# Designing a minibinder for adenylate kinase

The target is adenylate kinase from Silvanigrellales.

Target sequence: MIQGYEAGLLMKVIIFLGPPGVGKGTQCSLLSTRLGVKHISTGAIIRQEIASESALGLRVKSIVEAGHLVDDKSIFECLESALSSMNFQNNDLILLDGIPRNLSQAKEFEVLIGKFSSKVDLVISLSADLNKLLERFERRWTCSACGKIESIAPHTDMSHYACRSCEKTGTMFRRKDDEPETVKRRFAVYQQETLPLVSYYADKNNLSIIDGLRQPEIVYAEIVSILLRK

Starting binder: QDPILRRAIEFLRELIERIEAEIERDEENDGEESEELREAMEKYEDLAEAAVRFQRLRAKGGNGKERKKLEARIDALIDEIEKENQ

Computed backbone of the complex, before any changes:
């Protein structure tokens, strides 16, 4: 066990919830770059463990290469390894993205962070109206030449549109993941698996709900306001 | 709650209101970002960073010099905001 924990303030744990496309990635980036928040995501902890070439890393690599989803037990082992390797300071801000995703994981996560003398301090749920989310994806285009993602007004003549980043014309396309049916399906999965966590954390009185589809700076300001009250 | 942090939160709220107003004005002007919006966002970012870092260092543990530096920075940022409101 880790020795030397004092005052119970070793890290402040923030859980970030929200449906795909709500702007969670943008806010994670802003919080990391502006405030030094340590961002922990499922993909990152798996990649970190694989790169370490540990016994766990080799097993997880095999699962991924076989095309299987990584099981909860392995994900939490990767998470514990990542948390153990961190050199965190008193009251470091740690943001969990994509973990927990359901109630079973939430309960397991609380046991895990208890090993680090920590608890879930704050849960931020970025909410989205499905129709508004579909409108956002309708405007979303990707440049095939440079990968830049742009929001482009409806009815724009895309055959003559110049990418604002690389200035090439005729390169804008819609990703399959941005199609309405894909967005609807992913939103439904979120509602089924992850939205119940909102009720769970509301009962714990540490949940804050923010309209995630507002301008990014307004969403960021609301998150900061919540952080300062806690 | 620390008095300097309480003051910072008050001024951050004022800046949010200004930012929201400038966003609405910019949308009426074809969505072009104004210098006023950019300035308000910069002040918000500076004060927010200082306030969050101050809060993180508020716990005991020998960070007294850095905490005092952040307190002085928060005071200076607030003074700048107050002078612009006159």

All structures and binding outcomes here are computed predictions, not measurements.

## 1. I19M/E27K

What happens to binding with I19M/E27K? It is predicted to improve on the starting design. In the binder's first helix, Ile19 only grazes target Ile218, whereas the longer Met19 packs against it. Lys27 gives up Glu27's faint touch on target Gln215. Better hydrophobic packing is a plausible cause, though neither mutation is tested alone. Both carry forward into the reference, the best design so far.

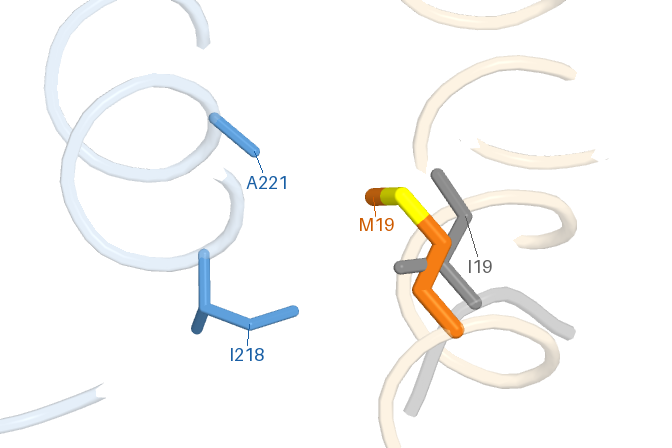
I19M beside target Ile218 and Ala221, with the old side chain gray, the new one orange and target residues blue. These views use one predicted model apiece and draw its polar contacts as dashes; the discussion ignores those that don't recur across predictions.

## 2. L12Y/R56Q

Does L12Y/R56Q lose or gain affinity relative to the reference? It loses a great deal of predicted affinity. On the second helix, binder Arg56 hydrogen-bonds to the target's Leu35 backbone, forms a salt bridge with Asp92 and packs on Leu93; Gln56 only skims that area. Bulky Tyr12 reaches target Ala221 and Val224, while binder Tyr44 loses its hold on Tyr220 and Ala221, perhaps through crowding.

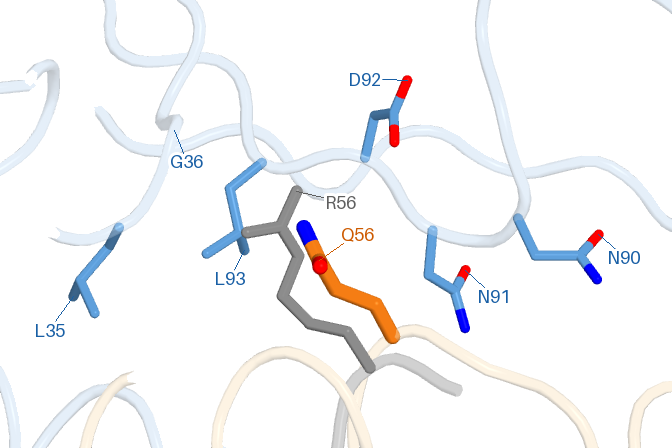
R56Q with target Leu35, Asp92 and Leu93.

## 3. E45Q/R56Q

Does E45Q/R56Q lose affinity for the target? No, predicted affinity is about the same, and the reference stays. Binder Gln45 trades the salt bridge with target Arg34 for hydrogen bonds to that residue's backbone and to Tyr220. Gln56 again makes little contact. Either Gln45 compensates, or Tyr12 accounts for much of the previous loss.

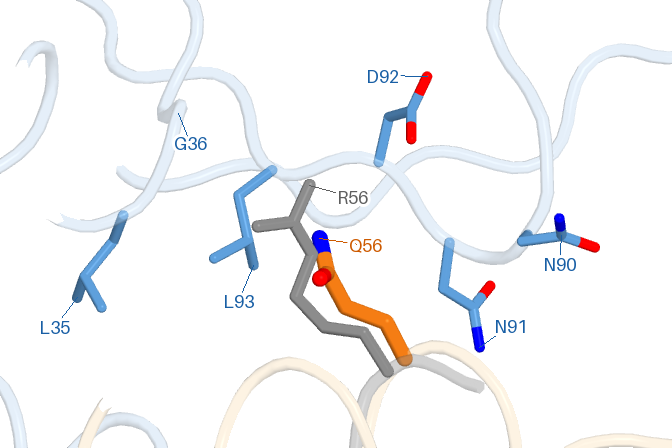
R56Q near target Leu35 and the Asn90 to Leu93 stretch.

## 4. I16L/Q55L

After I16L/Q55L, does the binder attach better than before? No, it is predicted to attach less well. Binder Leu16 keeps target Ala221 and adds Ile218. Leu55 still packs on target Leu228, but cannot donate Gln55's hydrogen bond to its backbone. The extra packing may not repay that lost bond.

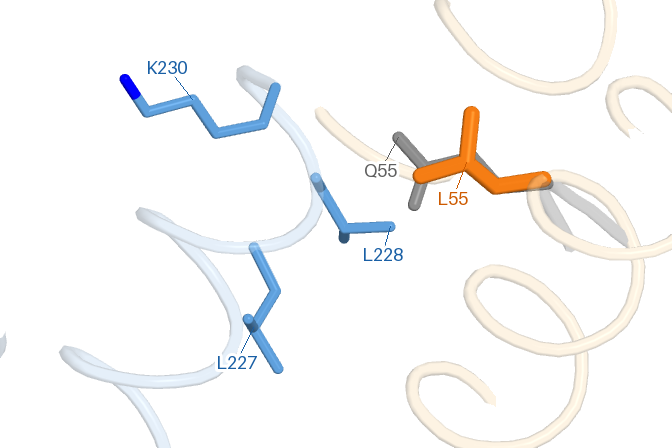
Q55L beside target Leu227, Leu228 and Lys230.

## 5. A48K/R56K

How does A48K/R56K stack up against the reference? Far behind in predicted binding. The model cannot place this binder with confidence, so its contacts are unknown. Binder Ala48 normally sits lightly against target Leu35 and Val224, where a long, charged lysine may not fit. Lys56 keeps arginine's charge but has fewer hydrogen-bond donors.

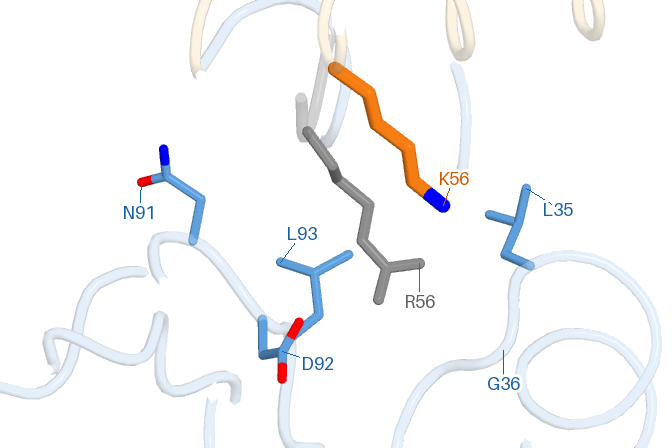
R56K with target Leu35, Asp92 and Leu93.

## 6. E49T/K60R

What does E49T/K60R do to binding? The model predicts an improvement. Binder Thr49 packs on target Leu35 as Glu49 does, without putting a charge beside a hydrophobic side chain. Lys60 has no stable partner, but Arg60 packs on and hydrogen-bonds to Gln89 in a target loop. Either change could help, and both join the reference.

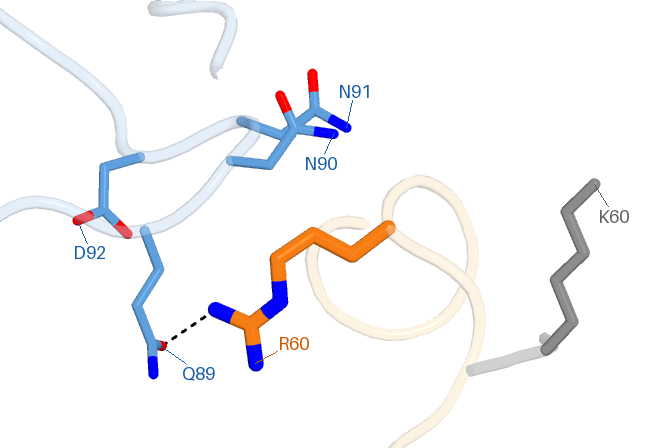
K60R near target Gln89 and Asn90, with the old binder superimposed on the new pose.

## 7. L12I/M41L

Is affinity lost or gained with L12I/M41L? Predicted affinity falls sharply. Binder Ile12, like Leu12, is barely in contact with the target, and Leu41 packs on target Glu217 as Met41 does. Binder Tyr44 loses its hydrogen bond to the Ala221 backbone, hinting at a shift, but the contacts hardly explain so large a drop.

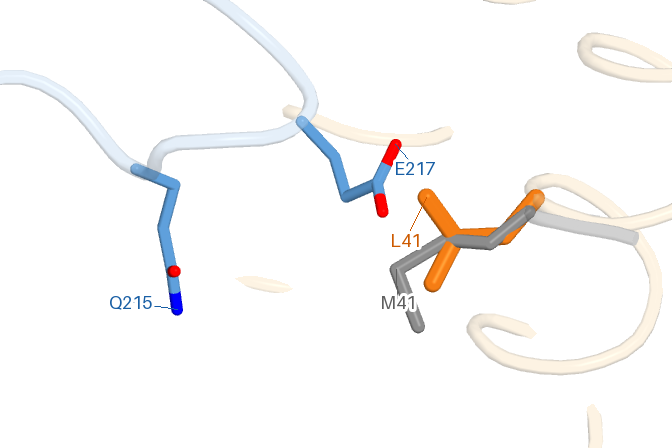
M41L beside target Gln215 and Glu217.

## 8. E45D/Q55R

Does E45D/Q55R cost affinity? Yes, the predicted loss is large. The shorter binder Asp45 packs on target Arg34 without forming the salt bridge. Arg55 keeps Gln55's backbone hydrogen bonds and adds one to target Lys230, but brings positive charge close to target Lys12. Repulsion and the missing bridge may both contribute.

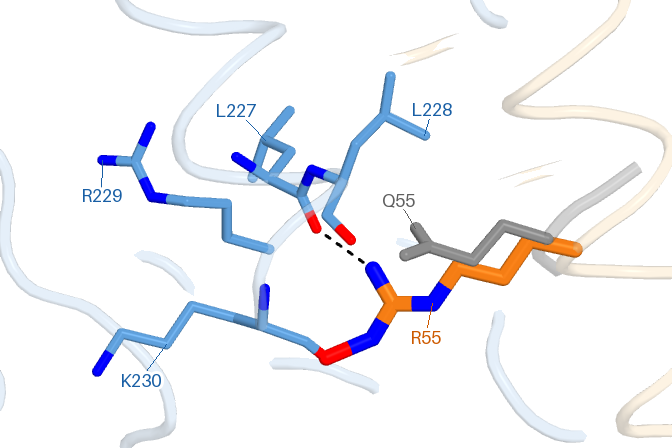
Q55R beside target Leu227, Leu228 and Lys230.

## 9. M19F/R56I

Does the binder attach better with M19F/R56I? No, it is expected to attach far less well. Binder Phe19 only brushes target Ile218, suggesting that a rigid ring fits less readily than flexible methionine. Ile56 keeps target Leu93 but cannot make arginine's polar contacts. Binder Tyr44 also loses its Tyr220 packing and Ala221 hydrogen bond.

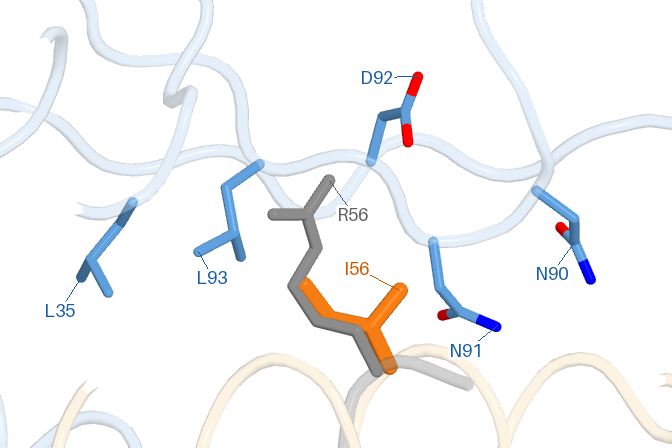
R56I with target Leu35, Asp92 and Leu93.

## 10. I9L/E45M

Where does I9L/E45M stand against the reference? Far behind, the model predicts. Binder Leu9 extends from target Leu228 to Ser225 and Arg229. Met45 adds packing on target Leu30, Glu217 and Tyr220, while binder Glu42 and Asp46 take over pairing with Arg34. However, binder Ile23 leaves Ile218, and Tyr44 loses its Tyr220 packing and Ala221 hydrogen bond. The new contacts seem to displace more useful ones.

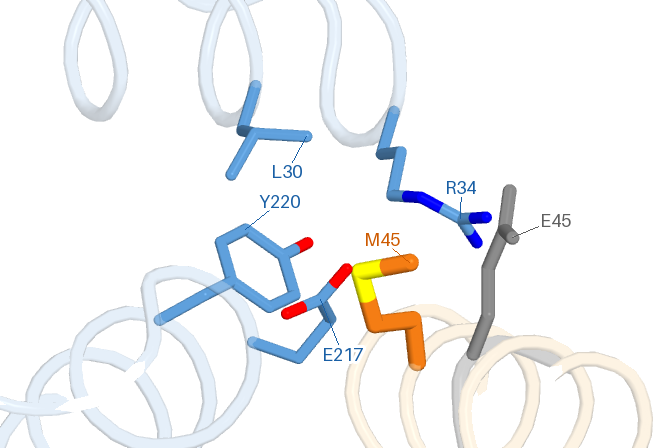
E45M among target Leu30, Arg34, Glu217 and Tyr220.

## 11. E45R/R56E

What happens to binding if we go with E45R/R56E? Predicted binding is roughly unchanged, so the reference stays. These charge reversals break the salt bridges to target Arg34 and Asp92. Binder Arg45 still packs on Arg34, Glu56 scarcely reaches Leu93, and Gln55 loses its hydrogen bond to Leu228. The contacts do not explain this tolerance, but neither bridge appears indispensable.

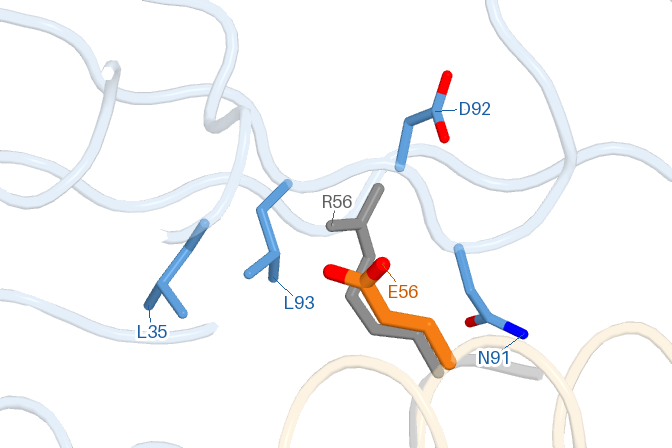
R56E with target Leu35, Asp92 and Leu93.

## 12. Q1M/E20L

Does Q1M/E20L gain or lose affinity? Neither, by the prediction, and the reference is kept. At the binder's tip, Met1 grazes target Leu228 just as Gln1 does. Leu20 gives up Glu20's salt bridge with target Arg214 but still packs on Ile218, which may be what matters here.

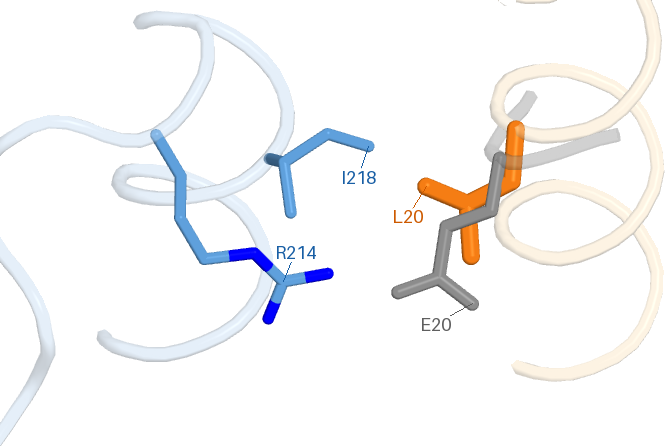
E20L beside target Arg214 and Ile218.

## 13. L12T/V52I

Does L12T/V52I lose affinity? Yes, predicted affinity drops. The larger binder Ile52 adds target Val224 and Leu227 to valine's contacts with Leu35 and Leu228, but neighboring Ala51 loses Leu228. Thr12, like Leu12, barely meets the target; being more polar and less suited to a helix, it may unsettle the binder itself.

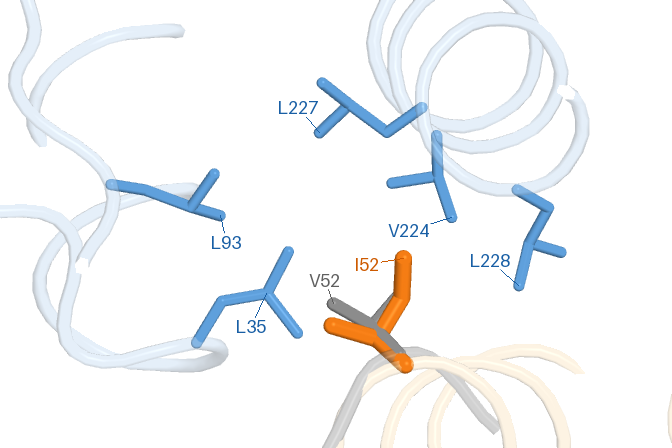
V52I among target Leu35, Val224, Leu227 and Leu228.

## 14. A51G/R60Q

After A51G/R60Q, does the binder attach better? No, modelled binding is much weaker. Binder Gly51 lacks the methyl group that packs on target Leu228, and glycine tends to loosen helices. Gln60 leaves target Gln89 to pack on Asn90 and hydrogen-bond to its backbone. Either change could be responsible.

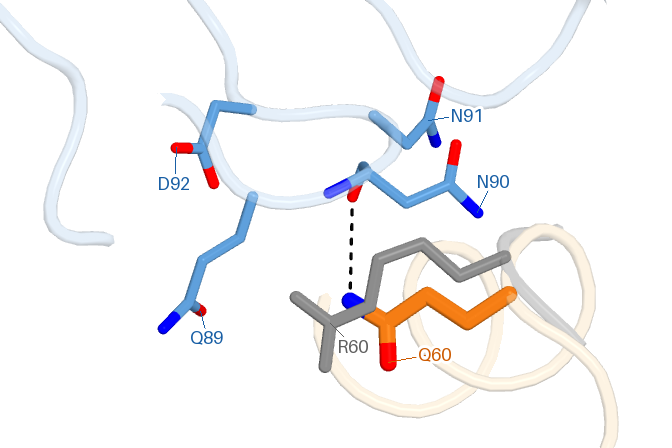
R60Q beside target Gln89 and Asn90.

## 15. T49Q/R60L

How does T49Q/R60L compare with the reference? Its predicted binding is far behind. Binder Gln49 exchanges packing on target Leu35 for a hydrogen bond to the Arg34 backbone. Leu60 rests on target Asn90, with no side-chain hydrogen bonding. Both replacements of Arg60 lose Gln89, suggesting that this contact matters, though neither is tested alone.

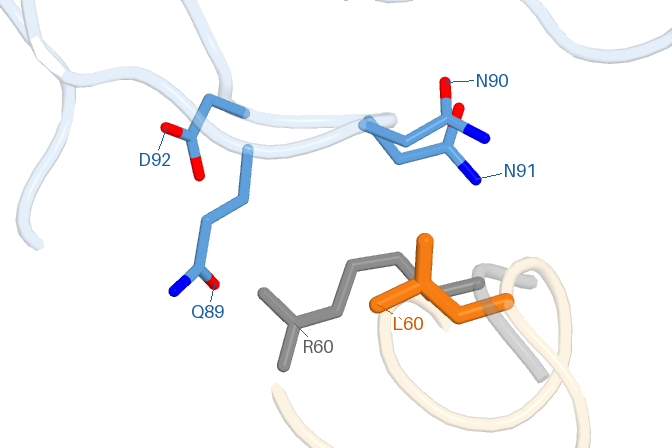
R60L beside target Gln89 and Asn90.

## 16. L12K/R56D

What becomes of binding with L12K/R56D? It is predicted to be much weaker, and no reliable binding arrangement emerges. Binder Lys12 puts charge in a hydrophobic position near target Leu228, while Asp56 could repel target Asp92. Since a variant with Glu56 holds level, Lys12 is a reasonable suspect.

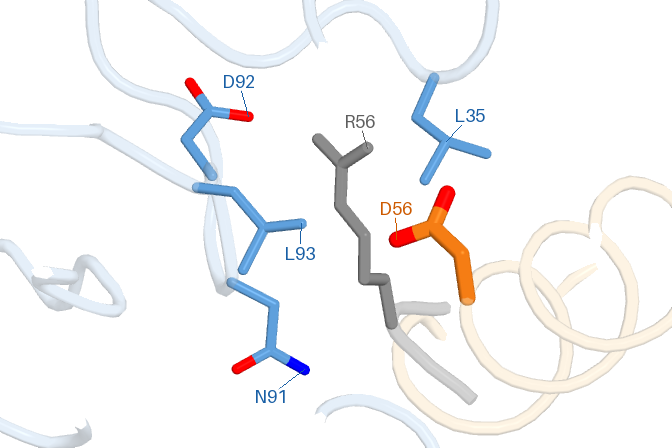
R56D with target Leu35, Asp92 and Leu93.

## 17. L12P/V52I

Does L12P/V52I lose or gain affinity? It loses heavily in the prediction. Binder Ile52 packs on target Leu35 and Leu228 as valine does, and Pro12 has no lasting target contact. This variant differs from the less damaging L12T/V52I only at position 12, so proline probably adds harm by disrupting the first helix.

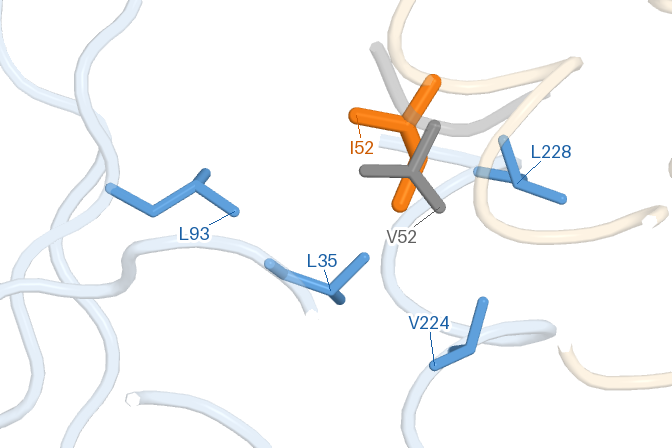
V52I among target Leu35, Val224 and Leu228.

## What this target wants from a binder

The best design is variant 6, carrying I19M/E27K/E49T/K60R. It is predicted to bind better than the start, with a confidently modelled interface.

Final binder: QDPILRRAIEFLRELIERMEAEIERDKENDGEESEELREAMEKYEDLATAAVRFQRLRARGGNGKERKKLEARIDALIDEIEKENQ

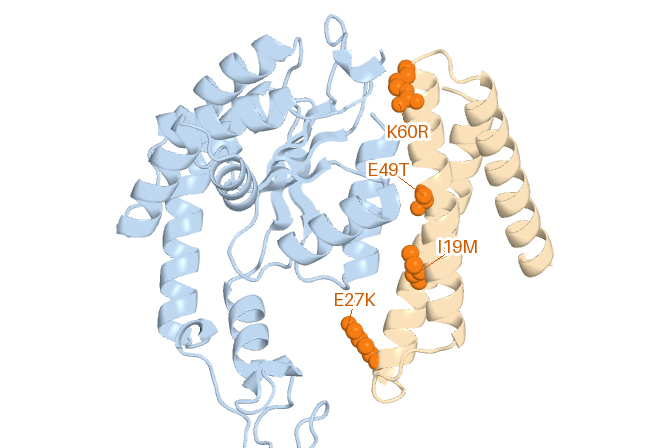
The final complex, with the target pale blue, the binder pale orange and the mutated side chains as orange spheres.

The predictions favor hydrophobic cover along the target's last helix: binder Met19 and Ile23 on Ile218, Ile16 on Ala221, and Ile9, Ala51 and Val52 on Leu228. Binder Thr49 and Val52 cover target Leu35. Binder Tyr44 packs on target Tyr220 and hydrogen-bonds to the Ala221 backbone, and every variant seen to lose that bond fares far worse.

At the edges, they favor hydrogen-bond donors: binder Gln55 for the target's Leu227 and Leu228 backbone, and Arg60 for Gln89. The salt bridges from binder Glu20, Glu45 and Arg56 look more negotiable, although replacing Arg56 holds level only when Glu45 also becomes glutamine or arginine.

With the caution that mutations come in pairs, the predictions argue against replacing binder Leu12, despite its slight target contact. They also disfavor lysine at 48, phenylalanine at 19, glycine at 51, arginine at 55, and added bulk that wins new contacts at the expense of existing ones.